An antibody Fv against a peptidase propeptide and YPEB domain-containing protein

The surface our antibody covers is mostly strands and their neighboring loops, rich in arginine, with acidic and hydrophobic residues in between. It belongs to a peptidase propeptide and YPEB domain-containing protein from Alphaproteobacteria. Every structure and every change in binding here comes from calculation, not experiment.

Here is the target: MTKDAPGIERAGPDFSVDAGLLADSFGITQAQVQQEMRAGGITSRCEAGVDEDAGRWRLTFHRGERAVRFIVDDAGQVLTRVSFPIRTA

And here is our starting antibody, the first baseline: VH: QVQLVQSGAEVKKPGSSVKVSCKASGYTFSDHDINWVRQAPGQGLEYLGIIEPFFGNTNYNEKFKGRVTITADKSTSTAYMELSSLRSEDTAVYYCARDNNEIDDDRDGIDVWGQGTMVTVSS VL: DVVMTQSPLSLPVTLGQPASISCRSSQSLDDSDGNTYLYWFQQRPGQSPRRLIYQASNRASGVPDRFSGSGSGTDFTLKISRVEAEDVGVYYCMQEDVSPATFGQGTKLEIK

A model of the two together, with the target as the first chain:
């Protein structure tokens, strides 16, 4: 991921995640990301860090048998990124 | 320097439990996942499971169904693996291993291993 | 679980000669996200494993350029262009495309 790539931005109490970032993460088109998000094929979760992790957030996106997870600061700057397989059922 | 330092060797009786610690240093502990892998004497590597320390989420190898518990203590930067109902075939060196989650480094997967902890199960 | 099969399991090699280790998976490790979740580790005698190759073909930092990885789908190869004495050890492939991660049986490289 390049320094200038589209990313994650703070949007009030939540975060706005660029479709391009998710498209790169899942190997699909931006249009497909938007369609699958609307249809529930990609689900998301945003969770605030606690204790030592206060001021940092975890954003998790699930698609099929794989997920991508980001840890971001309060401004949405991506600190880490990992793609991992999820267990079905 | 990223480093994982594990607790010392253990000798256990069948039916008991063991808890191995893995102290991390040189990076932000909660940002990187910790895997656990074991190696029986003269044998290959076997995957046990993984923890994401940020919230303590885990995923276990089904082979160990209910016997393995992986936890993390963010305040001490330490991960733990507990294996219960020990059998002689659980005799192995147990490793913790960090995943590389760096955004500027497209090298996902295990990048750093602990020194290993020998667990011997004998009557 | 994805079965990882290495060959040979024992590999005696003359110093300075090339070595080649095969790893086959029971299913494709090429993910729909464009990545290949296949890794190689080296375990020297009495030591912990260390990372050699990530995502099939990328050499980890600090790994000499005589090591190279290749392959896709179900067939993968680790090559050592010129074996040195320090290369003695056991080599493992691992997949992380499907949970749980699984390892090959290991290939023991020895100097003959």
């Amino acid at each position: 991921m390049t320094k200038d790539a589209p990313g994650i931005e703070r949007a009030g109490p939540d975060f706005s995640v660029d479709a391009g970032l998710l498209a790169d993460s899942f190997g699909i088109t931006q249009a497909q990301v938007q369609q699958e998000m609307r249809a529930g094929g990609i689900t998301s979760r945003c969770e605030a860090g606690v204790d030592e992790d206060a001021g940092r957030w975890r954003l998790t996106f699930h698609r099929g048998e794989r997920a991508v997870r980001f840890i971001v600061d309060d401004a949405g700057q991506v600190l880490t990124r990992v793609s991992f397989p999820i267990r079905t059922a | 320097q990223v480093q994982l330092v594990q607790s010392g060797a253990e000798v256990k009786k069948p039916g008991s439990s063991v808890k191995v610690s893995c102290k991390a240093s040189g990076y932000t502990f909660s940002d990187h996942d910790i895997n656990w892998v074991r190696q029986a004497p003269g044998q290959g590597l076997e995957y046990l499971g993984i923890i994401e320390p940020f919230f303590g989420n885990t995923n276990y190898n089904e082979k160990f169904k209910g016997r393995v518990t992986i936890t993390a203590d963010k305040s001490t930067s330490t991960a733990y693996m507990e294996l219960s109902s020990l059998r002689s075939e659980d005799t192995a060196v147990y490793y913790c291993a960090r995943d590389n989650n760096e955004i500027d480094d497209d090298r996902d997967g295990i990048d750093v291993w602990g020194q290993g902890t020998m667990v011997t199960v004998s009557s | 679980d994805v079965v990882m099969t290495q060959s040979p399991l024992s590999l005696p090699v003359t110093l300075g000669q090339p070595a080649s280790i095969s790893c086959r998976s029971s299913q494709s490790l090429d993910d729909s996200d464009g990545n290949t979740y296949l890794y190689w580790f080296q375990q020297r005698p009495g030591q912990s494993p260390r990372r050699l190759i990530y995502q099939a073909s990328n050499r980890a930092s600090g790994v000499p350029d005589r090591f190279s990885g290749s392959g896709s789908g179900t067939d993968f190869t680790l090559k050592i262009s010129r074996v040195e004495a320090e290369d003695v050890g056991v080599y493992y492939c691992m997949q992380e495309d499907v949970s749980p991660a699984t390892f090959g049986q290991g290939t023991k490289l020895e100097i003959k």

We number each chain sequentially, without an antibody numbering scheme. At the outset, heavy-chain D31, D33 and E52 pair with target R56, R69 and R58, respectively. Heavy-chain F54 and F55 lie beside target R58, while the light chain gathers around target R66.

We begin with heavy-chain F55→K + heavy-chain N57→W + light-chain Y37→I, and the result is a large predicted loss. In the baseline, F55 rests against target E47, A48 and R58, N57 grazes R58, and Y37 meets target R66 and S83. The variant cannot be placed reliably, so we have no new contacts to read and cannot blame any one substitution.

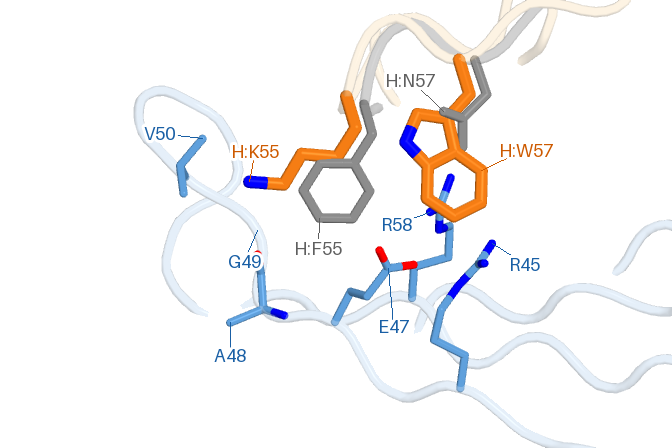
Heavy-chain F55→K + N57→W is laid onto the earlier pose near target E47, A48 and R58, with old side chains gray, new ones orange and target residues blue. Each close-up shows one of several predicted models, with close polar atoms joined by dashes; the description keeps to bonds found in a majority of the models.

Next comes heavy-chain N57→D, which ranks higher and becomes the baseline. Where asparagine only brushes target R58, aspartate forms a salt bridge. The two side chains are nearly the same size, so charge is the likely reason, although CDR-H3 contacts also shift.

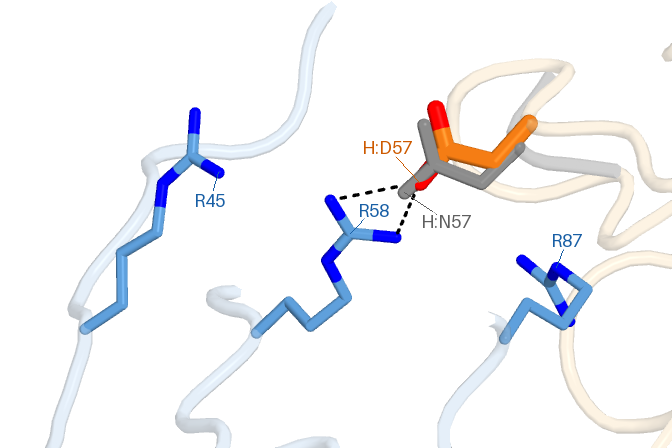
Heavy-chain N57→D is shown with target R45, R58 and R87.

With heavy-chain D33→G, predicted binding is sharply reduced. Glycine has no side chain to maintain the salt bridge to target R69, and no trustworthy model of the complex emerges. That charge pair may be an anchor, though glycine could also loosen CDR-H1.

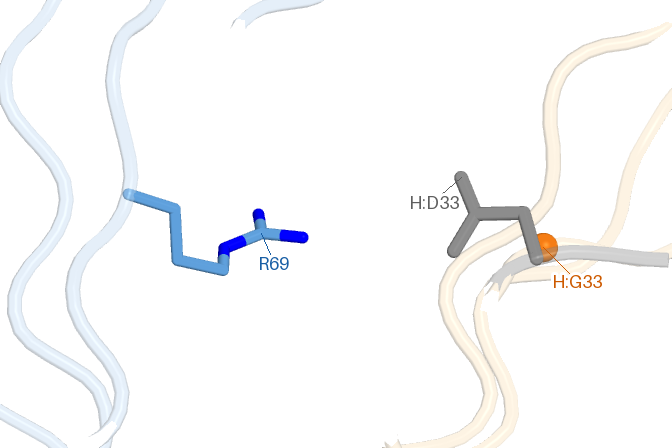
Heavy-chain D33→G is shown with target R69.

Now take heavy-chain F54→S, which ranks lower. The phenylalanine ring nestles among target G49, D53, R56, W57, R58 and I71, whereas serine hardly reaches D53 and R56. Neighboring bonds go too, including the salt bridge from heavy-chain D31 to target R56. Serine seems too small for this space.

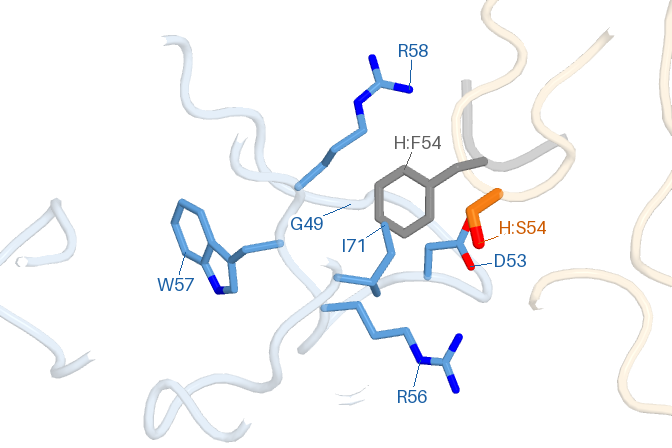
Heavy-chain F54→S is shown among target G49, D53, R56, W57, R58 and I71.

In CDR-L3, light-chain V98→Y brings a predicted gain, and we carry it forward. Valine skims target E65 and P85, and tyrosine only skims P85, so the local contacts do not explain the gain. Elsewhere, heavy-chain N101 returns to its starting contacts with target T80, R81 and V82.

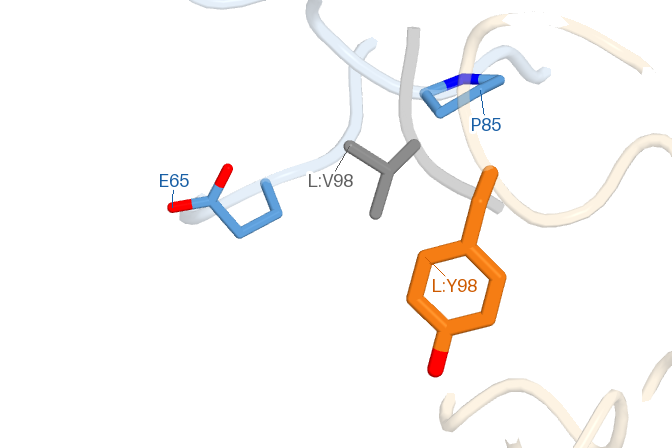
Light-chain V98→Y is shown with target E65 and P85.

The next step, light-chain Y37→F, is strongly disfavored by the calculation. Tyrosine leans on target R66, while phenylalanine scarcely meets it, and light-chain D31 also loses its packing against that arginine. Only a hydroxyl is removed, which suggests that it helps hold this polar corner together.

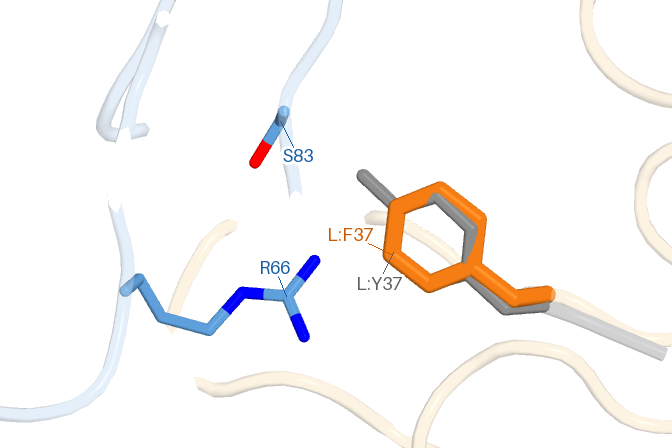
Light-chain Y37→F is shown with target R66 and S83.

What about heavy-chain N101→L? The modelled interaction gets weaker. Both residues lie against target T80 and V82 and make a backbone hydrogen bond with target R81, so the contacts offer no clear reason. We keep the asparagine.

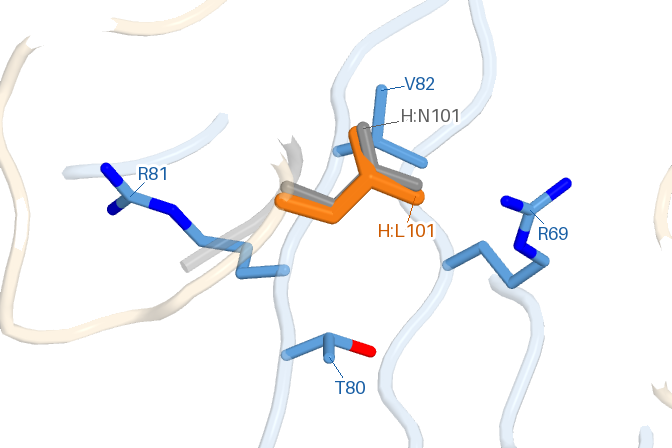
Heavy-chain N101→L is shown with target R69, T80, R81 and V82.

With heavy-chain D31→Y, predicted binding is improved, and we have a new baseline. Aspartate offers a salt bridge to target R56 and a contact with T80. Tyrosine hydrogen-bonds to R56 instead and spreads across target R56, I71, L79 and T80, while heavy-chain E52 gains a salt bridge to target R69. Covering this partly hydrophobic patch appears to be worth more than the original charge pair.

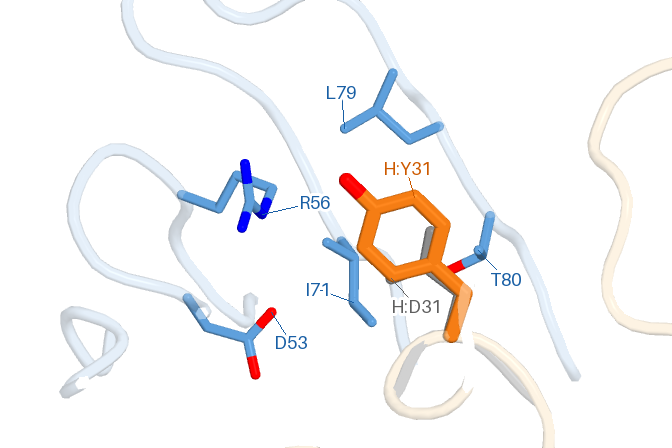
Heavy-chain D31→Y is shown with target D53, R56, I71, L79 and T80.

Heavy-chain F54→I ranks far lower. Isoleucine still touches target D53 and I71 but gives up G49, R56, W57 and R58, and heavy-chain S30 and Y31 lose their hydrogen bonds to the target. Being hydrophobic is apparently not enough, perhaps because a branched side chain cannot lie where a flat ring does.

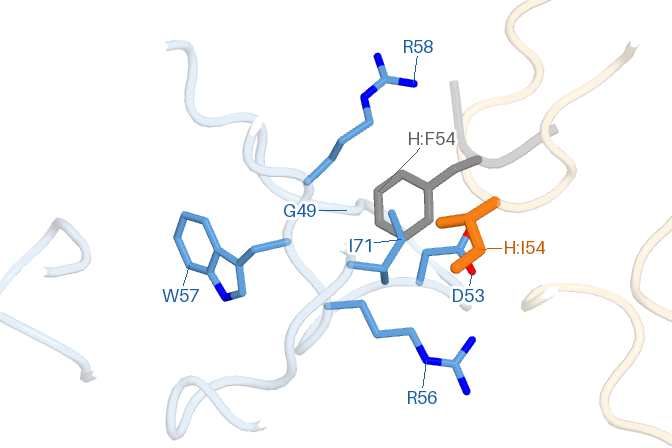
Heavy-chain F54→I is shown among target G49, D53, R56, W57, R58 and I71.

In CDR-H3, heavy-chain I103→W produces a large predicted loss. Isoleucine lies along target V78 through R81. Tryptophan turns up on a different patch, including target W57, R58 and I71, because the antibody now sits in a different pose. Its new contacts replace the old arrangement, which may have no room for so bulky a ring.

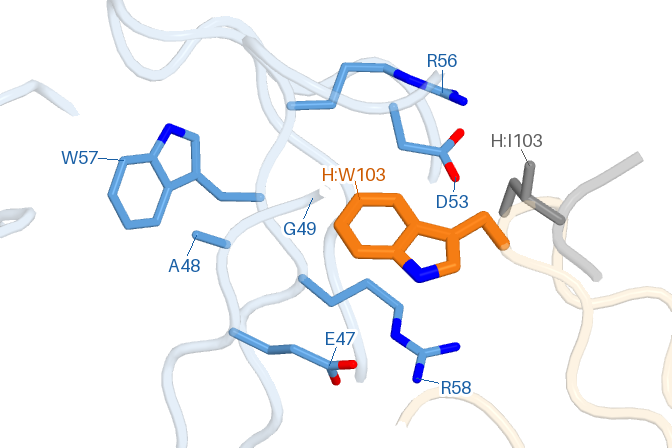
Heavy-chain I103→W is shown near target E47, D53, R56, W57 and R58, with the old binder laid onto the new pose.

The calculation disfavors our next substitution, heavy-chain S30→D. Serine hydrogen-bonds to target D53, whereas aspartate puts a negative charge beside it, and heavy-chain K74 loses its bond to the backbone of target V50. Repulsion is the likely cause: even on an arginine-rich surface, the nearest neighbor can be an acid.

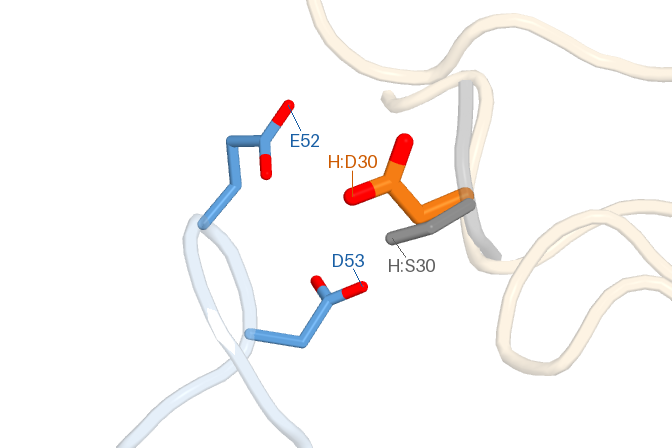
Heavy-chain S30→D is shown with target E52 and D53.

Heavy-chain F54→S now comes up against the current baseline, and predicted binding is greatly reduced. Serine makes a hydrogen bond to target D53, but the ring's packing is gone, and heavy-chain S30 and Y31 lose their hydrogen bonds. The new polar contact seems a poor exchange.

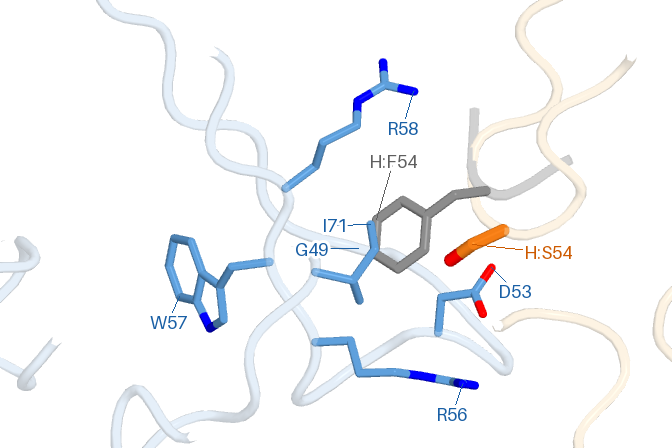
Heavy-chain F54→S is shown with target G49, D53, R56, W57, R58 and I71.

Then we have heavy-chain Y31→F + heavy-chain I103→E + light-chain E96→R. The modelled interaction gets stronger, and all three enter the baseline. F31 loses the hydrogen bond to target R56 but covers the same patch as tyrosine. E103 stays against target V78, T80 and R81 and lets go of L79. An acid might suit the neighborhood of R81, though no salt bridge appears. Light-chain position 96 only grazes target R66 and P85, before and after. We cannot say which substitution earns the gain.

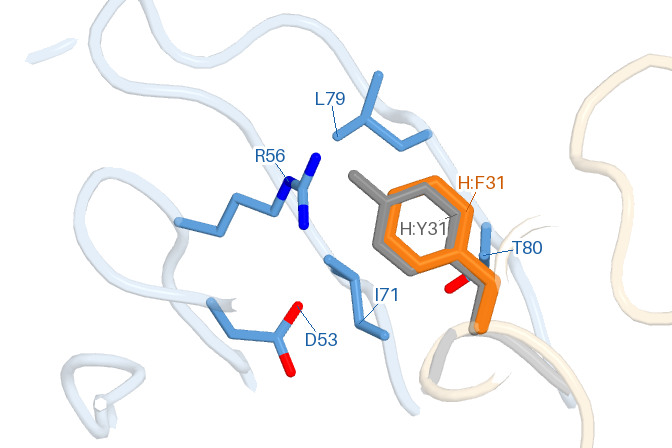
Heavy-chain Y31→F is shown with target D53, R56, I71, L79 and T80.

For heavy-chain F54→Y, the predicted loss is large. Tyrosine hydrogen-bonds to the backbone of target D53 and still meets R56 and I71, but it no longer reaches G49, W57 or R58. Heavy-chain S30 also loses its bond to D53. The added hydroxyl probably pushes the ring out of a snug fit.

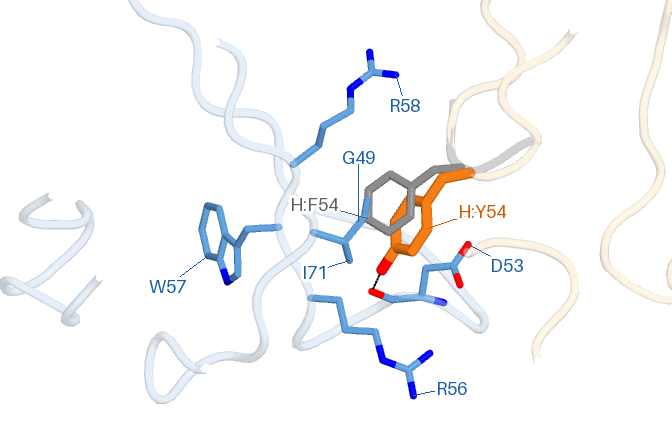
Heavy-chain F54→Y is shown among target G49, D53, R56, W57, R58 and I71.

Heavy-chain E52→R + light-chain D97→I + light-chain Y98→F ranks far below the baseline. E52 has salt bridges to target R58 and R69; arginine instead brings a positive charge next to R69, and the bridge from heavy-chain D33 disappears too. Isoleucine forfeits the salt bridges of D97 to target R66 and R87. Y98 by now lies against target R87, T88 and A89, and phenylalanine drops T88. The broken charge pairs are plausible causes, but this step does not separate them.

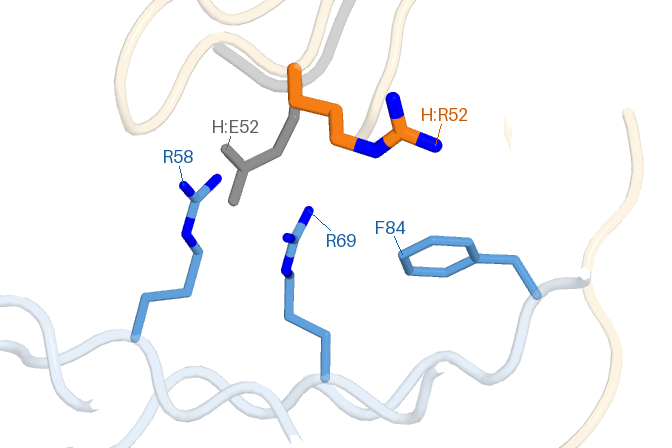
Heavy-chain E52→R is shown with target R58, R69 and F84.

The best design overall therefore carries heavy-chain D31→F + N57→D + I103→E and light-chain E96→R + V98→Y. It ranks far higher than the start, and its interface is predicted with confidence.

Here is its sequence: VH: QVQLVQSGAEVKKPGSSVKVSCKASGYTFSFHDINWVRQAPGQGLEYLGIIEPFFGDTNYNEKFKGRVTITADKSTSTAYMELSSLRSEDTAVYYCARDNNEEDDDRDGIDVWGQGTMVTVSS VL: DVVMTQSPLSLPVTLGQPASISCRSSQSLDDSDGNTYLYWFQQRPGQSPRRLIYQASNRASGVPDRFSGSGSGTDFTLKISRVEAEDVGVYYCMQRDYSPATFGQGTKLEIK

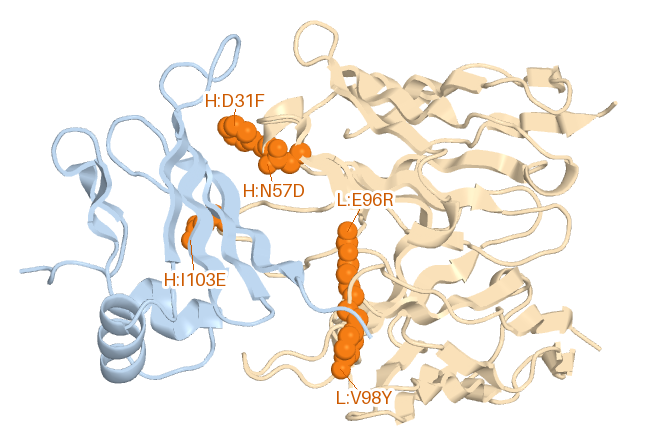
The whole final complex has the target in pale blue and the binder in pale orange, with side chains that differ from the start as orange spheres.

So what does this target want? The predictions favor phenylalanine at heavy-chain 54, fitted among target R56, W57, R58 and I71, and an aromatic ring at heavy-chain 31, reaching target I71, L79 and T80. Around those rings they favor acids facing arginines: heavy-chain D33 at target R69 and heavy-chain D57 at target R58, with less direct evidence for heavy-chain E52 and light-chain D97. They also prefer tyrosine at light-chain 37 and 98, serine at heavy-chain 30 and asparagine at heavy-chain 101.

They disfavor breaking those charge pairs, putting an acid beside target D53, and placing tryptophan at heavy-chain 103. Most consistently, they disfavor replacing heavy-chain F54, even with something as similar as tyrosine.